Single swaps in a minibinder against a plasmid stabilization system protein

The starting design is a minibinder of 64 residues that lays three helices against a mostly helical patch on a plasmid stabilization system protein from Coriobacteriia. All structures and binding effects described here are computed estimates, and confirming them would take experiments.

Target sequence: MLDLVWRPRAHLDRESIAFYLGFERKSPQAALDAMQRIDAALDRVRAFPESGGHLHMDDLHYTEYRTVFANPYTVYYRFDDTTLTVYRVLHQRQNIDTYALIDFDSNF

Starting binder sequence: MDKFDAEELRRAFFAGDKEGIREVIRRLKATEDPEARERASAAFFQAIERILAEEQALEAEEAQ

In silico complex, binder last:
């Protein structure tokens, strides 16, 4: 299983989800359940990194970002021989801006 | 932030202190040191687990 690394923005995404569910929606159980689904999805792609989907944009069809679904969230990742890196965790109804993903990658 | 405090978060939750909760969360998000960030993030999720357990214990006591 690949080692797991969270990019700074992905930490913020995960924390924001748990804050919303646990404290704004006042459901600590829902927050923990969402984290468990994300962790389970990540375990799948840490074991089988090529099993995830591809982020595909009409004008950027060759991006290297991969996806895995942790209902209702989509986890965006990349990987190499040793490490799976999480870049974003977004609700399926949120607009993903490929420029925002590229901007994070460029700021590394 | 550098001073994220899980006990402060727990107290604010049970007091219904929405502004206190937001302040503690802001400190968590502002933590820049990689090791401190990792510790603060882990403490945040542990606090959620403790809050849930405390709610369940209070409910069991009230149901006696």
């Amino acid at each position: 299983m690949l080692d797991l690394v969270w990019r700074p923005r992905a930490h913020l995404d995960r924390e924001s989800i748990a804050f919303y569910l646990g404290f704004e929606r006042k459901s600590p159980q829902a927050a923990l359940d969402a984290m468990q689904r994300i962790d389970a999805a990540l375990d799948r792609v840490r074991a089988f990194p090529e099993s995830g989907g591809h982020l595909h944009m009409d004008d950027l069809h060759y991006t290297e970002y991969r996806t895995v679904f942790a209902n209702p969230y989509t986890v965006y990742y990349r990987f190499d021989d040793t490490t799976l890196t999480v870049y974003r965790v977004l609700h399926q109804r949120q607009n993903i801006d490929t420029y925002a993903l590229i901007d994070f990658d460029s700021n590394f | 932030m550098d001073k994220f405090d899980a006990e402060e978060l727990r107290r604010a939750f049970f007091a219904g202190d929405k502004e206190g909760i937001r302040e503690v969360i802001r400190r968590l998000k502002a933590t820049e040191d990689p090791e401190a960030r990792e510790r603060a993030s882990a403490a945040f999720f542990q606090a959620i687990e403790r809050i849930l357990a405390e709610e369940q214990a209070l409910e069991a006591e009230e149901a006696q």

From the binder's first helix, L9 and F13 meet target F23, with F13 also reaching target P28. Along the second helix, I21 and I25 lie against target F19, while L28 and K29 cover the stretch around target L12, E15 and S16. The third helix, from S41 to L52, runs across target E15, A18 and F23 and on to P28 and L32. Each mutant is made from the running best, initially this design, and every swap names a binder position.

Introduced into this binder, I21T is a large improvement for predicted binding. Threonine at this second-helix position touches target F19 and F23 just as isoleucine does, and the neighboring binder R22 now rests against F19 as well. The smaller side chain, still branched at its beta carbon, may let the helix settle more comfortably against the two rings. I21T is carried forward.

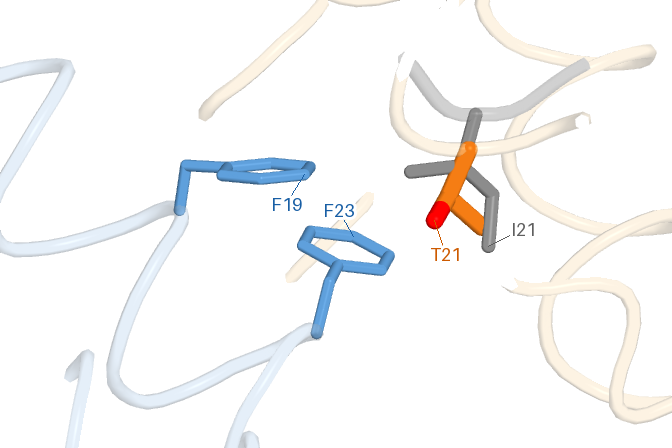
Binder swap I21T, with the old side chain in gray, the new one in orange, and target F19 and F23 in blue. In every panel, a dashed line is a polar contact in that particular model; a bond that most other predictions lack is treated as absent in the text.

Per the model, F13M probably impairs recognition of the target severely. In the running best, this first-helix phenylalanine lies against target F23, K26 and P28, whereas the methionine mutant cannot be placed reliably on the target. A flat, rigid ring plausibly suits the phenylalanine and proline surfaces in a way that a flexible chain cannot. F13 stays.

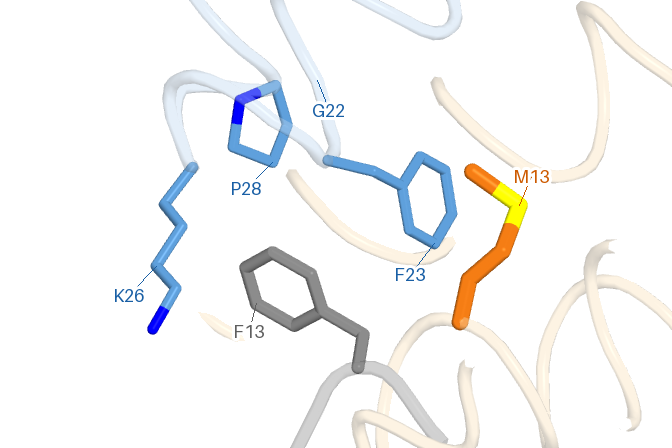
Binder swap F13M beside target G22, F23, K26 and P28.

For I48L, predicted affinity declines from the running best. Isoleucine at this third-helix position contacts target F23, P28 and L32. Leucine keeps those partners and adds target A31, but binder T21 loses touch with target F19. Moving the branch point outward may shift how the helices sit, trading a local contact for one elsewhere. The swap is dropped.

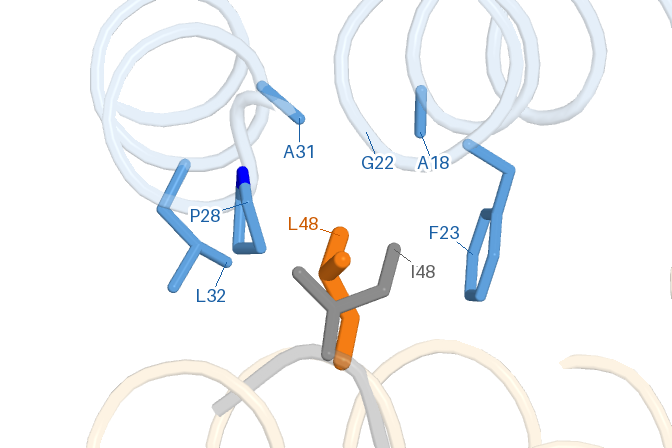
Binder swap I48L among target A18, G22, F23, P28, A31 and L32.

If I48F is made, the binder is expected to bind the target far worse. No dependable bound arrangement emerges, so there are no new contacts to inspect. A reasonable inference is that the space isoleucine fills between target F23, P28 and L32 is too tight for an aromatic ring. The running best keeps I48.

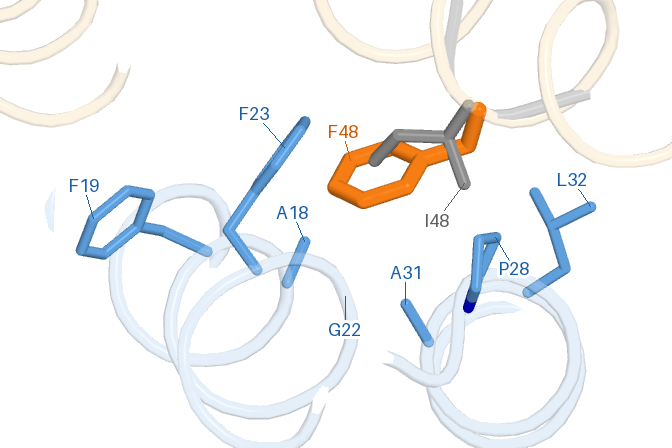
Binder swap I48F with target A18, F19, G22, F23, P28, A31 and L32.

The computed effect of F13Y on binding, judged against the running best, is an improvement. Tyrosine meets the same target residues as phenylalanine, namely F23, K26 and P28, so the contacts do not explain the gain. It preserves the ring that methionine lacks, and its hydroxyl may suit the more polar surroundings of the target's loop at K26. The running best becomes F13Y/I21T.

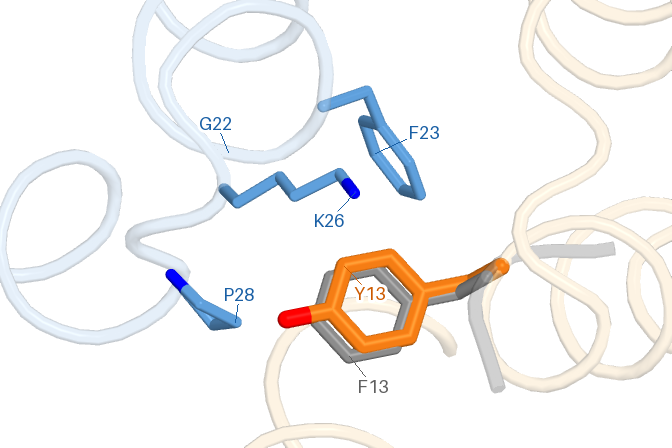
Binder swap F13Y beside target G22, F23, K26 and P28.

Modelled binding with I48M worsens sharply. Methionine retains isoleucine's contacts with target F23, P28 and L32 and extends to A18 and A31. Meanwhile, binder T21 parts from target F19, and binder F44 from target E15. The longer chain seems to fit only at the expense of the surrounding interface, which shows that touching more residues need not help. It is not kept.

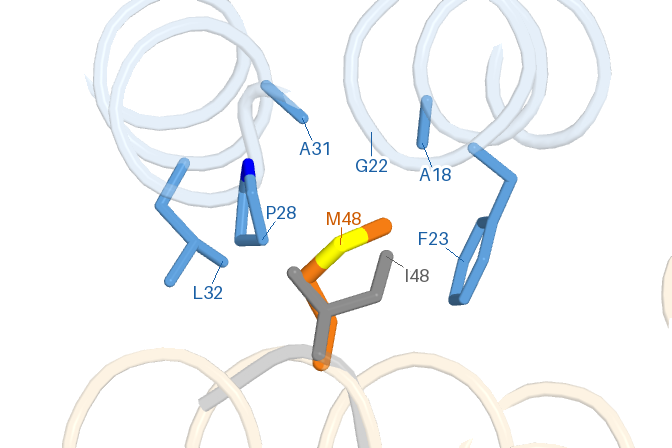
Binder swap I48M among target A18, G22, F23, P28, A31 and L32.

Introduced into the second helix, I25F is an improvement for predicted binding. Isoleucine reaches only target F19, while phenylalanine spreads over E15, S16 and F19. Binder K29 gives up its hydrogen bond to target S16, but the broader coverage of the target helix apparently outweighs that loss. The running best is now F13Y/I21T/I25F.

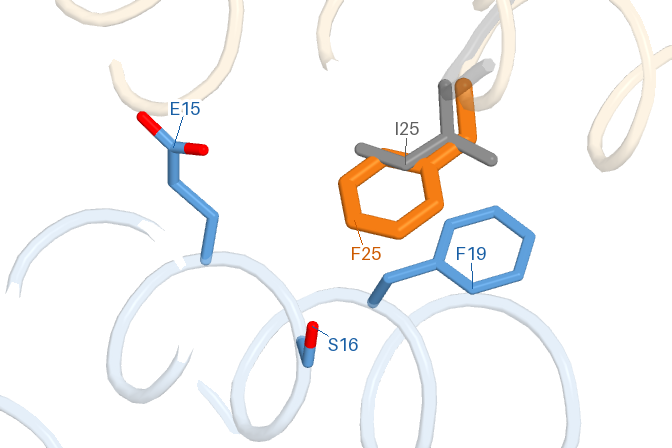
Binder swap I25F next to target E15, S16 and F19.

Per the model, F45K probably impairs recognition of the target. The third-helix phenylalanine covers target R14, E15, A18 and M35. Of these contacts lysine keeps only M35, and although it forms a salt bridge with target D39, it also brings a positive charge close to target R14. The new ion pair appears too little to repay the lost packing and possible repulsion, and F45 stays.

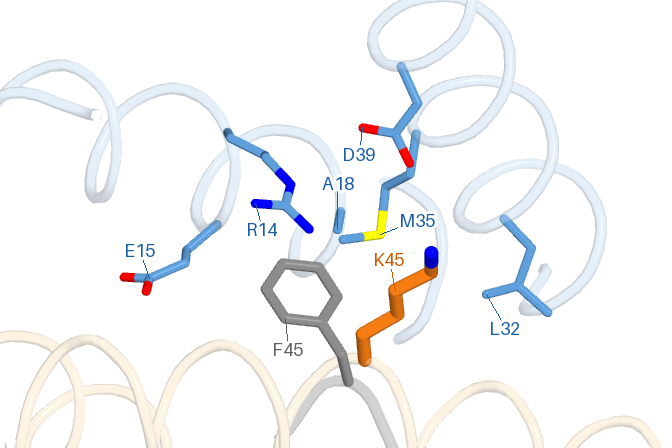
Binder swap F45K with target R14, E15, A18, L32, M35 and D39.

For R37I, predicted affinity falls steeply from the running best. There, the arginine reaches from the third helix to form a salt bridge with target E15. Isoleucine is short and uncharged, and the mutant has no trustworthy placement on the target. This suggests that the charge pair helps position the binder, perhaps by compensating a glutamate partly covered by nonpolar side chains. R37 is retained.

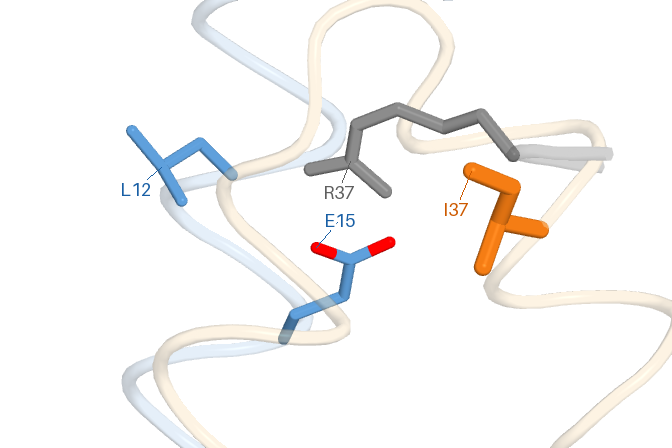
Binder swap R37I, with the mutant laid onto the earlier design's pose, near target L12 and E15.

If G16Q is made, the binder is expected to bind the target about equally well. The glycine sits in the loop between the binder's first two helices and only grazes target K26, and glutamine does no more. The added side chain seems to find nothing to engage, and the running best is unchanged.

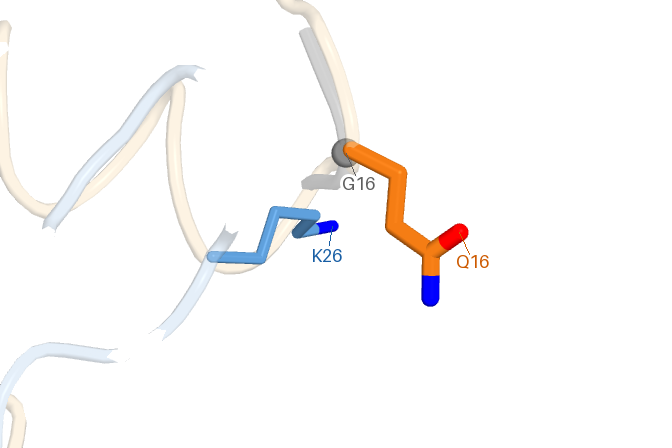
Binder swap G16Q near target K26.

The computed effect of K29V on binding, judged against the running best, is neutral. Lysine and valine both contact target L12 from the second helix. With the hydrogen bond to target S16 already gone since I25F, the lysine probably contributes mainly through its hydrocarbon stem, a role valine can also fill. The swap is not carried forward.

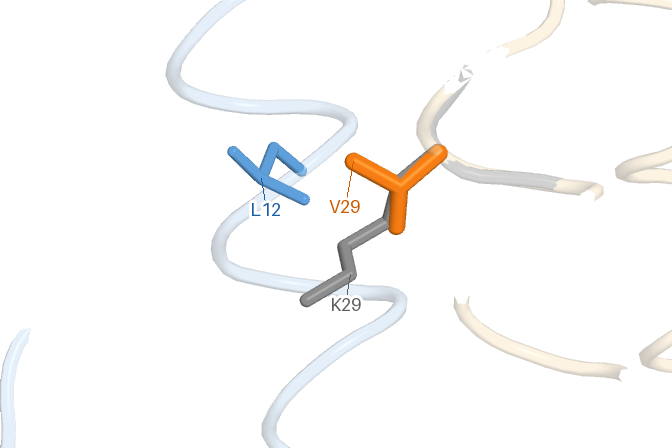
Binder swap K29V next to target L12.

Modelled binding with Q56H holds. This position lies far along the third helix, at the edge of the interface, where glutamine and histidine alike merely brush target Q29. Exchanging polar side chains there presumably has little to gain or lose, and Q56 remains.

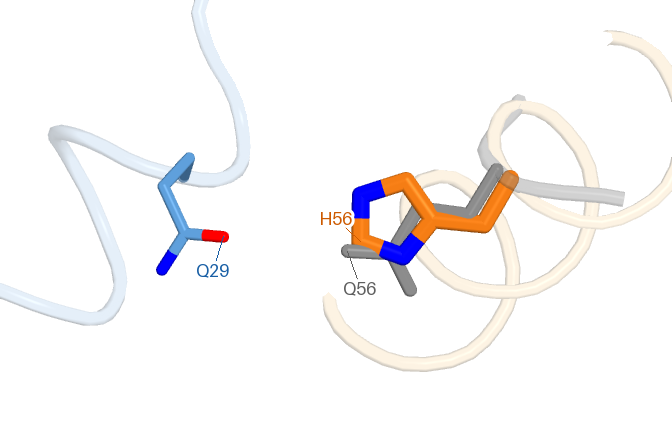
Binder swap Q56H near target Q29.

Introduced into the running best, F45I is a setback for predicted binding. Isoleucine holds on to target M35 but loses the ring's contacts with target R14, E15 and A18, while binder I48 picks up target A18 and A31. Since lysine and isoleucine give up the same packing and both fare worse, the reach and breadth of the ring seem to matter beyond simple hydrophobicity. F45 is kept.

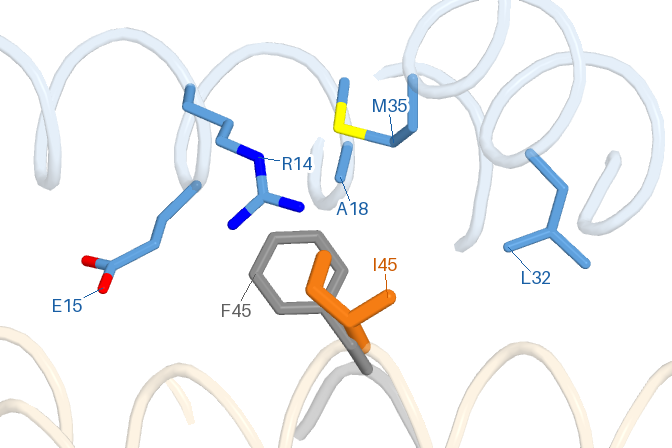
Binder swap F45I with target R14, E15, A18, L32 and M35.

Per the model, Q56M probably leaves recognition of the target intact. Glutamine's glancing contact with target Q29 disappears, and methionine finds no lasting partner. Together with the histidine mutant, this suggests that position 56 adds little to the interface. The running best does not change.

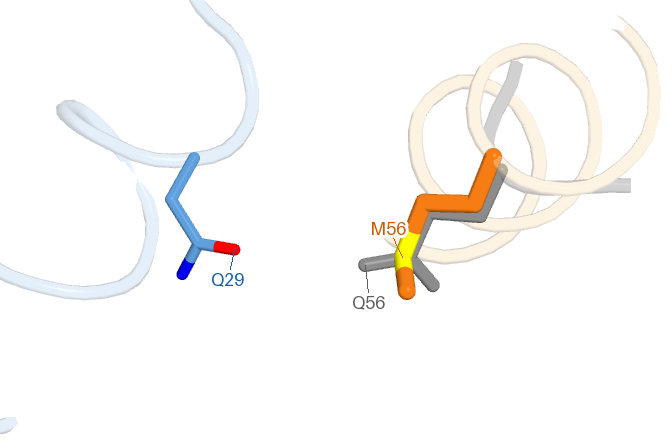
Binder swap Q56M near target Q29.

For I48L, now made on F13Y/I21T/I25F, predicted affinity shows no real departure from the running best. Leucine again adds target A31 to the contacts with F23, P28 and L32. Binder Y13 gains a backbone hydrogen bond to target K26, and binder F44 loses contact with target E15. This time binder T21 stays against target F19, which may be why the earlier penalty is absent. The cost of a swap evidently can depend on the rest of the binder. With nothing gained, I48 stays.

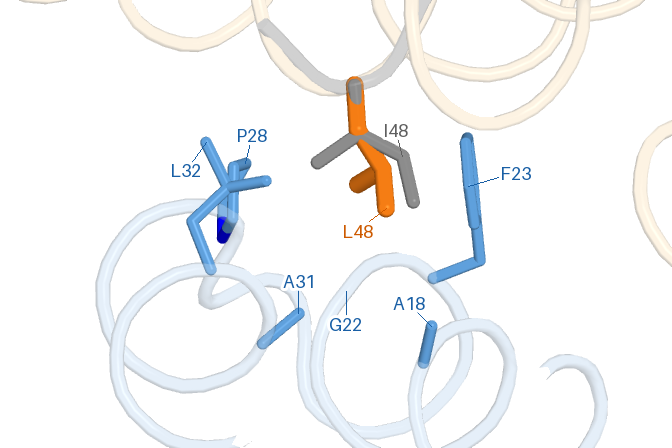
Binder swap I48L with target A18, G22, F23, P28, A31 and L32 around it.

If F44I is made, the binder is expected to bind the target worse. From the third helix, phenylalanine spans target E15, A18, F19 and F23, whereas isoleucine reaches only E15. The surroundings adjust: binder I48 picks up target A18, binder S41 leans on target E15, and binder Y13 gains a backbone hydrogen bond to target K26. However, Y13 leaves target P28, and binder L28 and F45 both leave target E15. The ring likely fills a central space and steadies its neighbors, and the swap is dropped.

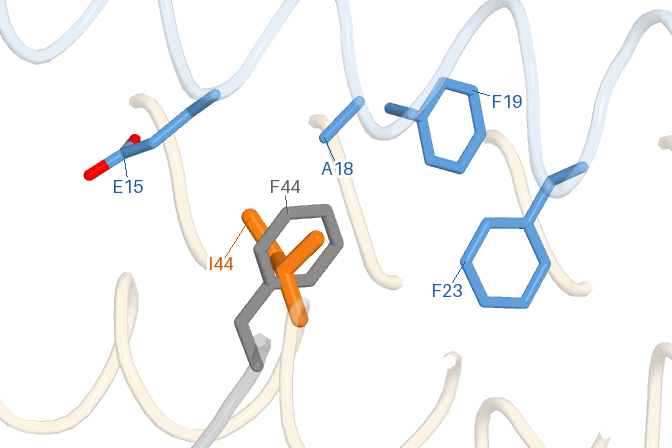
Binder swap F44I facing target E15, A18, F19 and F23.

The best design overall is F13Y/I21T/I25F. It is predicted to bind far better than the starting design, and its interface is modelled with confidence.

Final binder sequence: MDKFDAEELRRAYFAGDKEGTREVFRRLKATEDPEARERASAAFFQAIERILAEEQALEAEEAQ

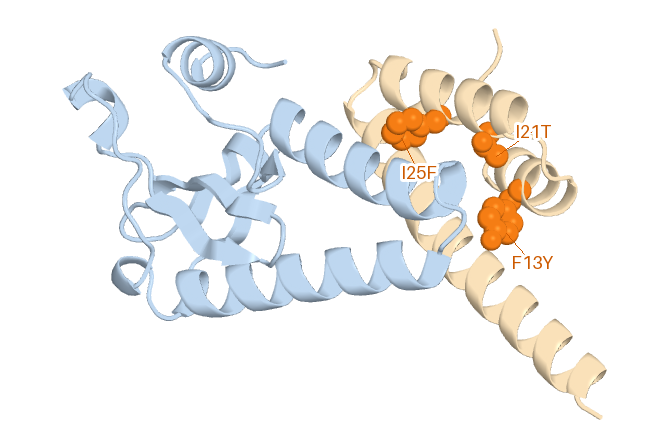
The whole final complex, with the target in pale blue, the binder in pale orange, and the side chains changed by F13Y/I21T/I25F as orange spheres.

Against this target, the predictions favor a closely fitted, largely aromatic surface over the patch formed by target A18, F19, F23, P28, L32 and M35. Binder positions 44 and 45 do best with phenylalanine among the residues tried, and position 25 prefers phenylalanine to isoleucine. Position 13 also calls for a ring, with tyrosine ahead of phenylalanine. Between these rings the predictions favor compact, beta-branched side chains: threonine at 21 and isoleucine at 48, where leucine is tolerated only in the design that already carries Y13 and F25.

The predictions also favor keeping arginine at binder position 37 as a partner for target E15, which accepts a hydrogen bond from binder S41 too. In the final design, binder R22 forms a salt bridge with target E24 and binder K18 bonds to that residue's backbone, though no mutant tests these interactions. The swaps tried at binder positions 16, 29 and 56 make little predicted difference. The changes to avoid are replacing the rings at 13, 44 or 45 with nonaromatic chains, putting a long or bulky residue at 48, and removing the charge at 37.